# Mutations in a minibinder against bacterial dihydrofolate reductase

The target is bacterial dihydrofolate reductase.

Target sequence: MILTHVVACSQNRVIGAQGGLPWSLPEDMKFFRETTKGHIMIMGRKTFDSFNGRALPNRYHIVVTRDPSKQSFNSTESSPVVFVASIEEAVKHAEPLTAKWGDEVFIIGGGEIYKQAMPITDKIYLTLIHREFPGDTYYPEIDEKVFTQTERRDIETPIPFSFLTYLRK

Starting binder sequence: MSIKEELRQALEEIVKRFSEGQFDNEELREMLRKMQKRMAEEMEKHPDDEEYEELFEALMYIYLLTFRG

Backbone model:
Amino acid sequence: MILTHVVACSQNRVIGAQGGLPWSLPEDMKFFRETTKGHIMIMGRKTFDSFNGRALPNRYHIVVTRDPSKQSFNSTESSPVVFVASIEEAVKHAEPLTAKWGDEVFIIGGGEIYKQAMPITDKIYLTLIHREFPGDTYYPEIDEKVFTQTERRDIETPIPFSFLTYLRK
Amino acid sequence: MSIKEELRQALEEIVKRFSEGQFDNEELREMLRKMQKRMAEEMEKHPDDEEYEELFEALMYIYLLTFRG
Repeated sequence: MILTHVVACSQNRVIGAQGGLPWSLPEDMKFFRETTKGHIMIMGRKTFDSFNGRALPNRYHIVVTRDPSKQSFNSTESSPVVFVASIEEAVKHAEPLTAKWGDEVFIIGGGEIYKQAMPITDKIYLTLIHREFPGDTYYPEIDEKVFTQTERRDIETPIPFSFLTYLRK
Repeated sequence: MSIKEELRQALEEIVKRFSEGQFDNEELREMLRKMQKRMAEEMEKHPDDEEYEELFEALMYIYLLTFRG
């Protein structure tokens, strides 16, 4: 199993702000869709709630929440949704499912989930927007003693950004 | 104009407003909520139509970017 972050952040590492983020990047939308489709995704309850009662098609959703037994969602075979109490439980739940849902398991946020998962993370797909924004939620610094950047692809328009790949050493 | 084309144009308008930094948070959130409901209804009516699924996923990614932060 390969535990991978998928994240977009600003130059100053903002991943969330109350005013919204002024980046919507068709190439990043396509990357997210193509990368995560058919795979397991681990996320926090706030991130899942942002989907407003819907699940993403053809993905396995593992939602970390304090009260998993109190949760209800109309899970389907093609887009399963399960609730667990911790990142550790999420990883344990995911491991036997990789035979069907692929070896790469994605962390998609939010900020607390990225932080808690970082010590056990194998890979990071980072979309880095080349602007600074004010914000209240941040992606953790990537320790380059622990991770090596192995790929960079720069996109010039409409808002300059880079797709970066980091691997745990 | 078809429902698909209407939904695609509405999504493109939301993307444009985000890119230009021109938005009222509550107005954009209400637009996103209404559009999600419409896209979900069309996707449920047409479960094999990948175009509705792609529109829905693009909208969900805007939600993710907005609230993941």

All structures and binding effects described here are computed, not measured, and may be mistaken.

## Round 1: A40V/I62E

Binder Ala40, in helix 2, rests against target Arg54, and binder Ile62, in helix 3, against target Met29. A40V/I62E is disfavored by the calculation. Val40 keeps its contact, while Glu62 leaves Met29 to hydrogen-bond with target Ser24. That polar bond may be a poor exchange for a hydrophobic contact. The starting design remains the template.

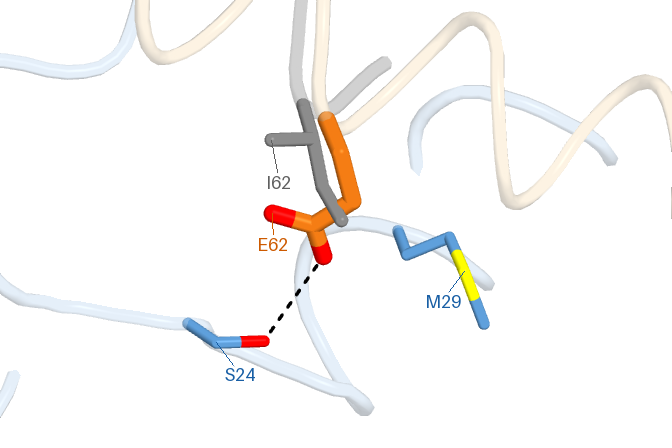
I62E with target Ser24 and Met29, showing the old side chain in gray, the new one in orange and target residues in blue. Only one of the repeated predictions is pictured each time, with dashes for its possible hydrogen bonds; the discussion ignores those that don't recur across predictions.

## Round 2: F56Y/Y61M

In helix 3, Phe56 touches target Arg54 and Pro57, while Tyr61 lies against target Asp28, Met29 and Phe32 and hydrogen-bonds to Asp28. The double mutant underperforms in silico. The binder shifts, Tyr56 loses Pro57, and Met61 reaches target Arg33 and Leu56 but gives up Asp28. Methionine cannot replace the tyrosine hydroxyl, which may help hold the binder in register.

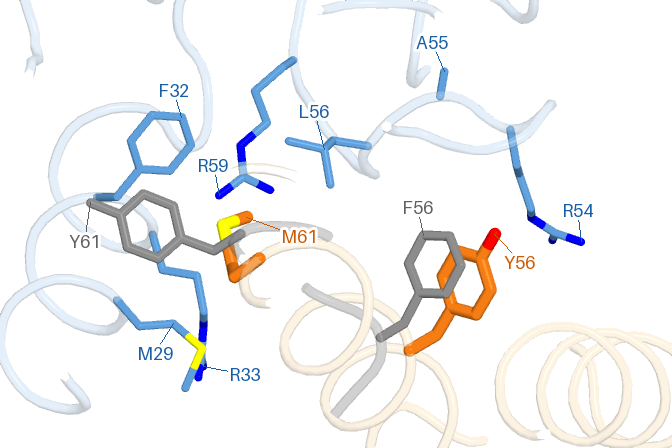
Y61M and F56Y near target Met29, Phe32, Arg33 and Arg54.

## Round 3: E57Q/A58F

Glu57 of helix 3 forms a salt bridge with target Arg59 and contacts target Arg33, Leu56 and Pro57; its neighbor Ala58 only grazes target Met29. The pair is predicted to be very harmful. No reliable binding mode emerges, so contacts cannot explain the result. Losing a charge beside two arginines and crowding a small site are both plausible causes.

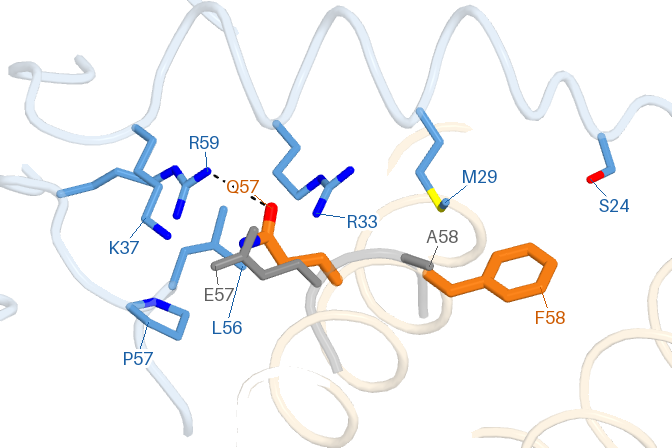
E57Q and A58F near target Met29, Arg33 and Arg59.

## Round 4: I62T/L64Q

Binder Ile62 touches target Met29, and Leu64, also in helix 3, sits against target Phe32, Phe51 and Ile108. I62T/L64Q is expected to be a much weaker binder. Its placement on the target is uncertain. Both mutations make hydrophobic positions more polar, and glutamine in particular would seem ill suited to such a nonpolar pocket.

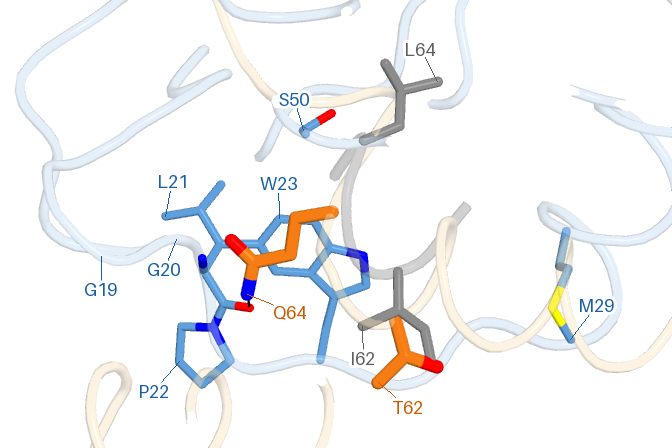
L64Q and I62T near target Leu21, Trp23, Met29 and Ser50.

## Round 5: Q36F/Y63M

Gln36 of helix 2 hydrogen-bonds to target Asn52 and the backbone of target Phe51, while Tyr63 of helix 3 leans on target Ser50. The calculation disfavors this pair. Phe36 contacts target Phe51, Asn52 and Arg54 without hydrogen bonds, and Met63 moves to Asn52. The exposed polar groups of this loop probably prefer a partner that can bond to them.

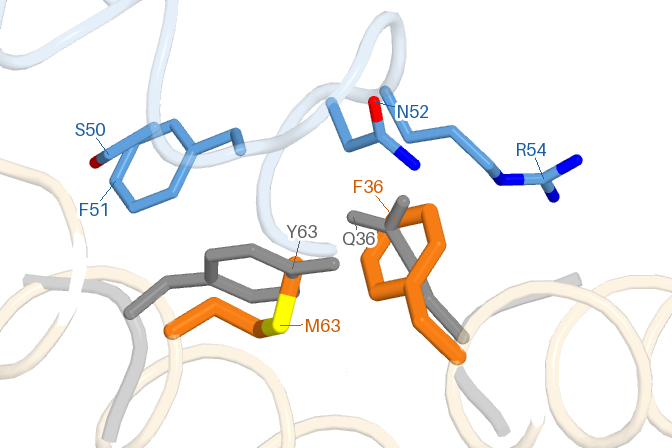
Q36F and Y63M with target Ser50, Phe51, Asn52 and Arg54.

## Round 6: V15Q/L64Y

Val15 of helix 1 touches target Ser24, and binder Leu64 occupies the pocket of target Phe32, Phe51 and Ile108. The mutations are predicted to be harmless, with no clear gain, and the template stays. Gln15 meets target Met29. Tyr64 keeps the pocket contacts, adds target Thr47 and hydrogen-bonds to the Ile108 backbone, suggesting room for a larger, mostly hydrophobic residue.

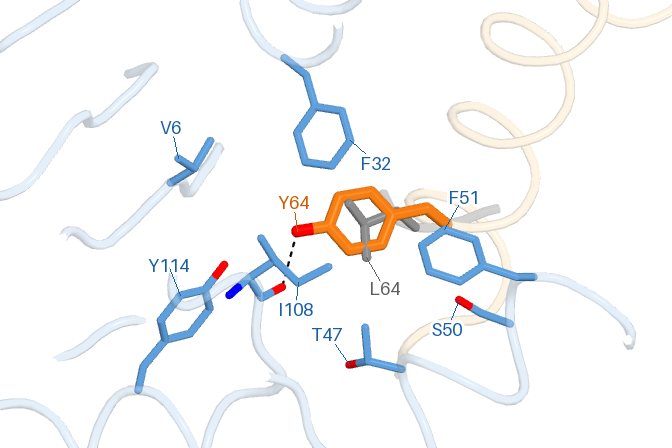
L64Y among target Phe32, Thr47, Phe51 and Ile108.

## Round 7: F18M/E57W

Phe18 of helix 1 lies against target Pro22, and binder Glu57 pairs with target Arg59. F18M/E57W is expected to be a weaker binder. Met18 moves to target Gly20. Trp57 spreads from target Phe32 to Arg59, but the salt bridge is gone, as is that between binder Glu53 and target Lys37. Added surface apparently does not replace charge pairing here.

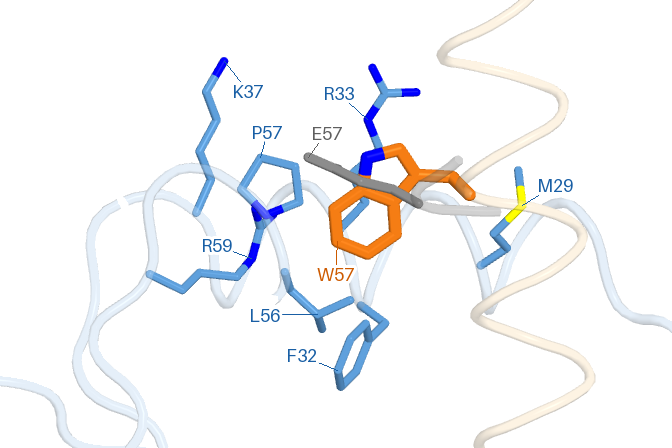
E57W with target Phe32, Arg33, Lys37 and Arg59.

## Round 8: F23P/R68F

Binder Phe23, in a loop, brushes target Gly19 and Gly20. Arg68, in the binder's tail, contacts target Gly110 and hydrogen-bonds to target Tyr114. This variant underperforms badly in silico. Pro23 makes no lasting contact, and Phe68 only skims target Thr47 and Gly110. The ring may fit poorly, or proline may distort the loop between the first two helices.

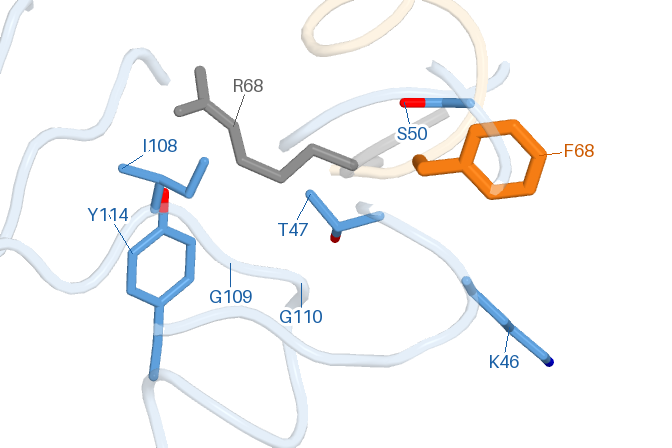
R68F near target Thr47, Gly110 and Tyr114.

## Round 9: M60G/L65M

In helix 3, Met60 contacts target Phe51, Arg54 and Leu56, while Leu65 lies loosely near target Ala8, Ile15, Leu21, Trp23 and Asp28. The pair is strongly disfavored by the calculation. The complex cannot be modelled with confidence. Glycine is the likelier cause, since it removes a central side chain and tends to destabilize helices, but it is not tested alone.

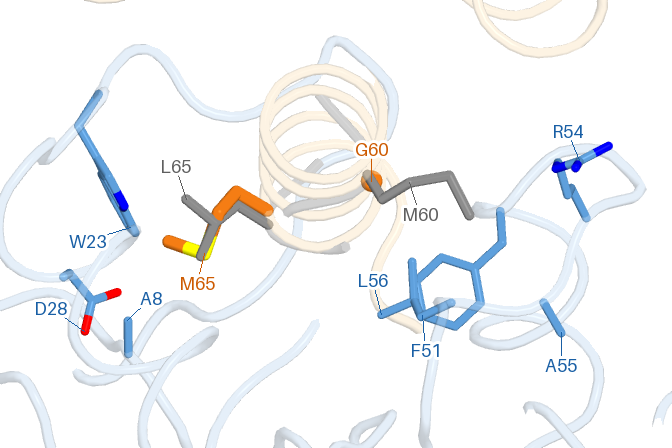
L65M and M60G near target Trp23, Asp28, Phe51 and Leu56.

## Round 10: F18V/E57D

Binder Phe18 rests on target Pro22, and binder Glu57 bridges to target Arg59 while touching target Arg33. F18V/E57D outperforms the template in silico and replaces it. Val18 contacts target Pro22, Trp23 and Ser24, and Asp57 forms salt bridges with both arginines. Binder Val15 also gains target Pro26 and Met29, and binder Glu50 pairs with target Lys37. The shorter side chains may let the binder settle closer, though their contributions cannot be separated.

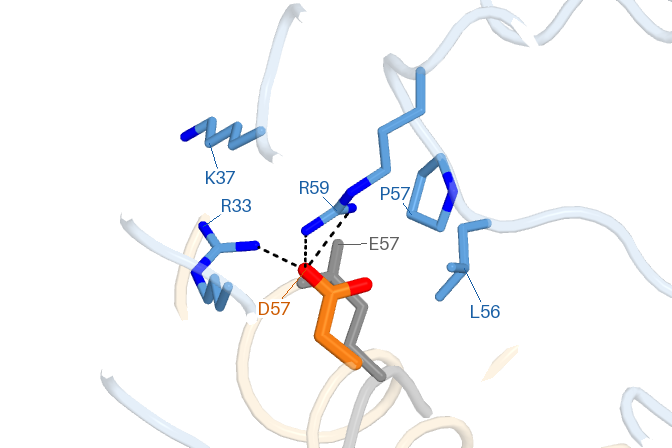
E57D with target Arg33, Lys37 and Arg59.

## Round 11: Y61F/I62F

Binder Tyr61 hydrogen-bonds to target Asp28, and both it and Ile62 touch target Met29. A much weaker binder is expected from Y61F/I62F. Phe62 keeps Met29, but Phe61 leaves Asp28 for target Arg33, Leu56 and Arg59, and helix 1 loses contacts. The drift resembles that of Met61, again suggesting that the hydroxyl anchors this residue, although the bulk of Phe62 may contribute.

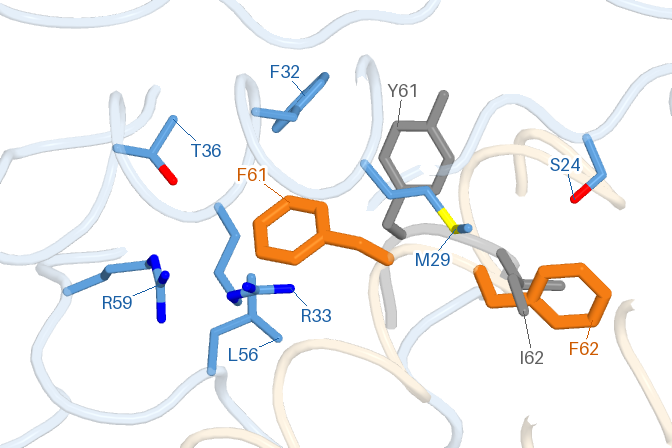
Y61F and I62F near target Met29, Phe32, Arg33 and Leu56.

## Round 12: M60Q/G69Q

Binder Met60 lies against target Phe51, Arg54 and Leu56, whereas the terminal Gly69 has no stable partner. The mutations are predicted to be helpful and enter the template. Gln60 still touches Phe51 and Leu56 and adds hydrogen bonds to the backbones of Phe51 and Arg54, while Gln69 reaches target Lys46. Glutamine probably suits position 60 by offering similar length to methionine with an amide that satisfies the loop backbone.

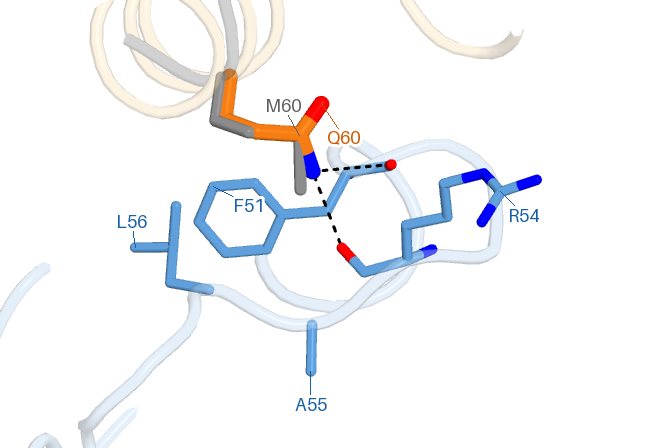
M60Q with target Phe51, Arg54, Ala55 and Leu56.

## Round 13: E53Y/F56Y

Glu53 of helix 3 forms salt bridges with target Arg33 and Lys37 and a hydrogen bond with target Asn58. Binder Phe56 covers target Arg54 and Pro57. The calculation heavily disfavors the two tyrosines. Tyr56 keeps its contacts and bonds to the backbone of target Ala55, but Tyr53 loses both salt bridges and the Asn58 bond. Removing an acid from this basic patch is the probable cost.

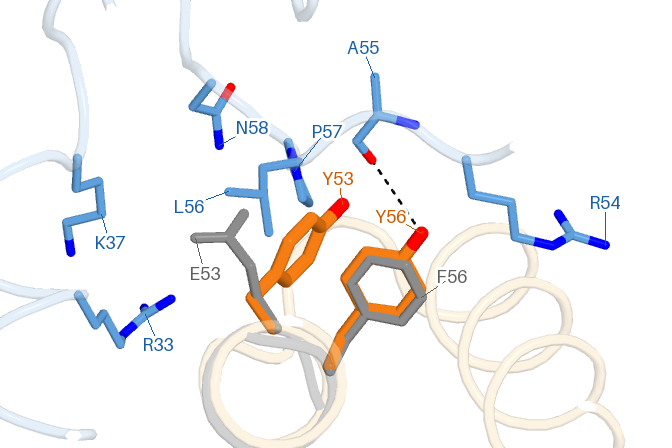
E53Y and F56Y near target Arg33, Lys37, Arg54 and Pro57.

## Round 14: Q36M/D57F

Binder Gln36 hydrogen-bonds to target Phe51 and Asn52, and binder Asp57 pairs with target Arg33 and Arg59. Q36M/D57F is predicted to be severely harmful. Met36 merely touches Asn52. Phe57 contacts the arginines without balancing their charge, and binder Glu50 loses its salt bridges too. As in rounds 5 and 7, hydrophobic residues seem poor substitutes at these polar sites.

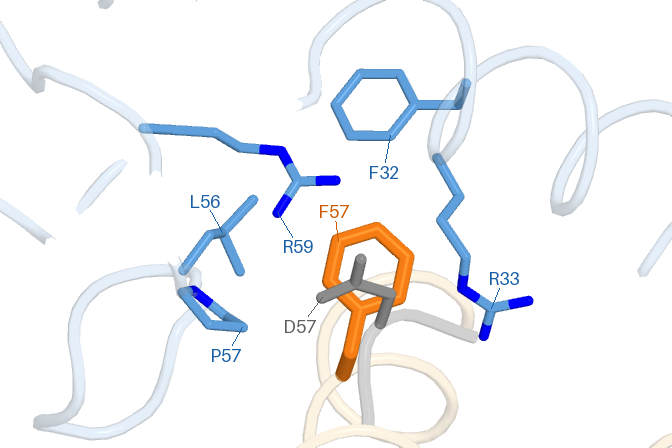
D57F with target Phe32, Arg33, Leu56 and Arg59.

## Round 15: Y63I/R68H

In the template, Tyr63 touches target Ser50 and hydrogen-bonds to target Asn52, while Arg68 bonds to target Tyr114 and the Ile108 backbone. The variant underperforms in silico. Ile63 retains only Ser50. His68 keeps the Ile108 bond and touches target Gly109, Gly110 and Tyr114, but no longer bonds to the tyrosine. Loss of Asn52 may matter, though changes elsewhere in the interface blur the cause.

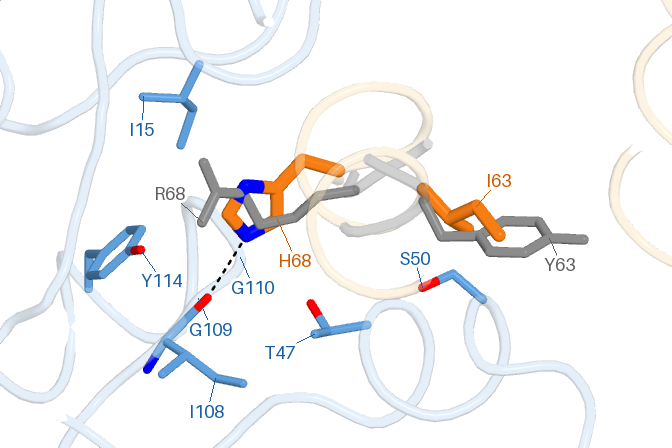
R68H and Y63I near target Ser50, Ile108, Gly110 and Tyr114.

## Round 16: N25R/R68G

Asn25 of helix 2 hydrogen-bonds to the backbone of target Gly19, and binder Arg68 to target Ile108 and Tyr114. N25R/R68G is expected to be a stronger binder and becomes the template. Arg25 bonds to the backbone of target Gln18, and the Gly68 backbone to target Thr47. Binder Leu64 gains Thr47, and binder Gln69 meets target Ile15. The Arg68 bonds thus appear dispensable. Glycine may let the tail settle in a way that rings do not, or Arg25 may supply the gain.

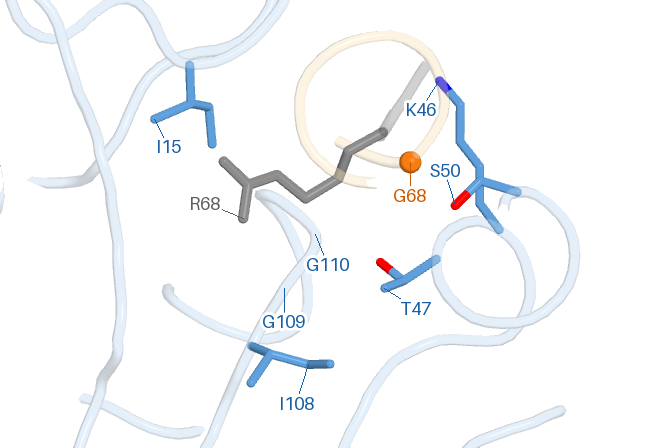
R68G near target Ile15, Thr47 and Ile108.

## Round 17: R33D/A58G

Binder Arg33, in helix 2, has only marginal contact with target Asn52, and binder Ala58 now rests on target Met29. The pair is neither favored nor disfavored by the calculation, so the template stays. Asp33 hydrogen-bonds to Asn52, while Gly58 largely loses Met29. The effects may cancel, or both may be small.

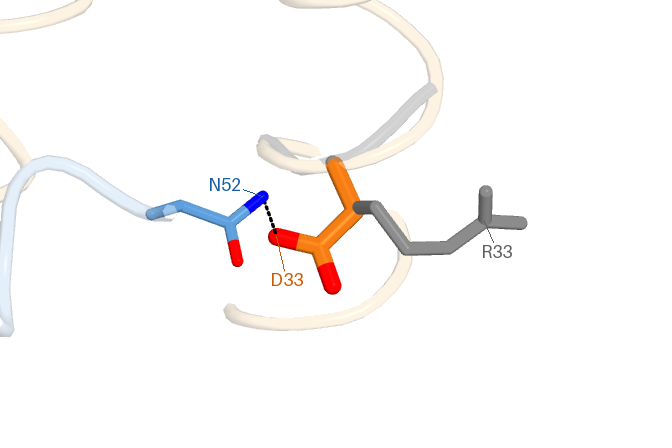
R33D beside target Asn52.

## Round 18: A58G/L65I

Binder Ala58 touches target Met29, and binder Leu65 sits at the fringe of target Ala8, Ile15, Trp23 and Asp28. These mutations are predicted to be harmless but no help, and are not kept. Ile65 gains firmer contact with Trp23, while Gly58 again draws away from Met29. Two neutral results suggest that the Ala58 methyl contributes little.

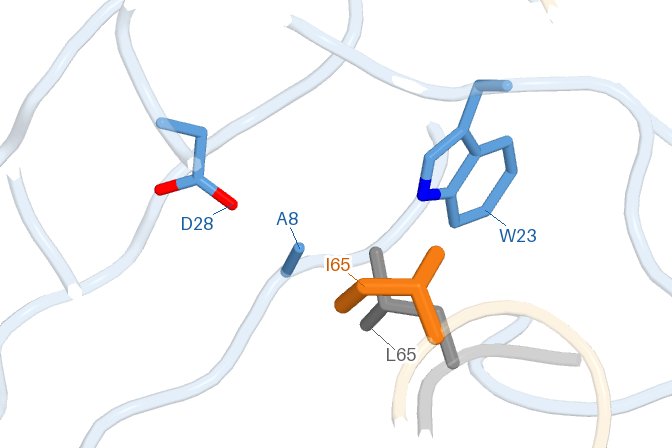
L65I with target Ala8, Trp23 and Asp28.

## The resulting design

The best design is the round 16 template, carrying F18V/N25R/E57D/M60Q/R68G/G69Q. It far outperforms the starting design in silico, and its interface is modelled with confidence.

Final binder sequence: MSIKEELRQALEEIVKRVSEGQFDREELREMLRKMQKRMAEEMEKHPDDEEYEELFDALQYIYLLTFGQ

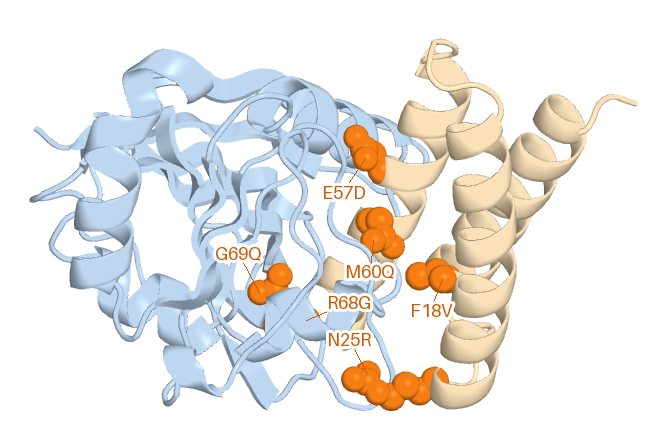
The final complex, with the target in pale blue, the binder in pale orange and side chains that differ from the start as orange spheres.

## What the predictions favor

Helix 3 carries most of the interface. Because every round changes two residues, preferences at single positions are inferences.

The predictions favor acids at binder positions 50, 53 and 57, facing target Arg33, Lys37 and Arg59, with aspartate at 57 in the best design. They favor glutamine at 36 and 60, which bonds to the target loop from Phe51 to Arg54, and tyrosine at 63 beside target Asn52. Binder Tyr61 appears to anchor the helix on target Asp28. Hydrophobic contact comes from binder Phe56 on target Pro57, Ile62 on target Met29, and Leu64 against target Phe32, Phe51 and Ile108, where tyrosine is also tolerated.

At the edges, the favored design has valines at 15 and 18 along target Pro22 to Met29, arginine at 25 reaching target Gln18, and a Gly68–Gln69 tail near target Thr47 and Ile15.

Changes to avoid, judging from the disfavored pairs, are neutral or aromatic replacements for the acids at 53 and 57, hydrophobic residues at 36, and loss of the hydroxyl at 61. Proline at 23, tyrosine at 56, phenylalanine at 58, glycine at 60, glutamine at 64, rings at 68 and all tested replacements at 62 and 63 likewise appear only in disfavored designs.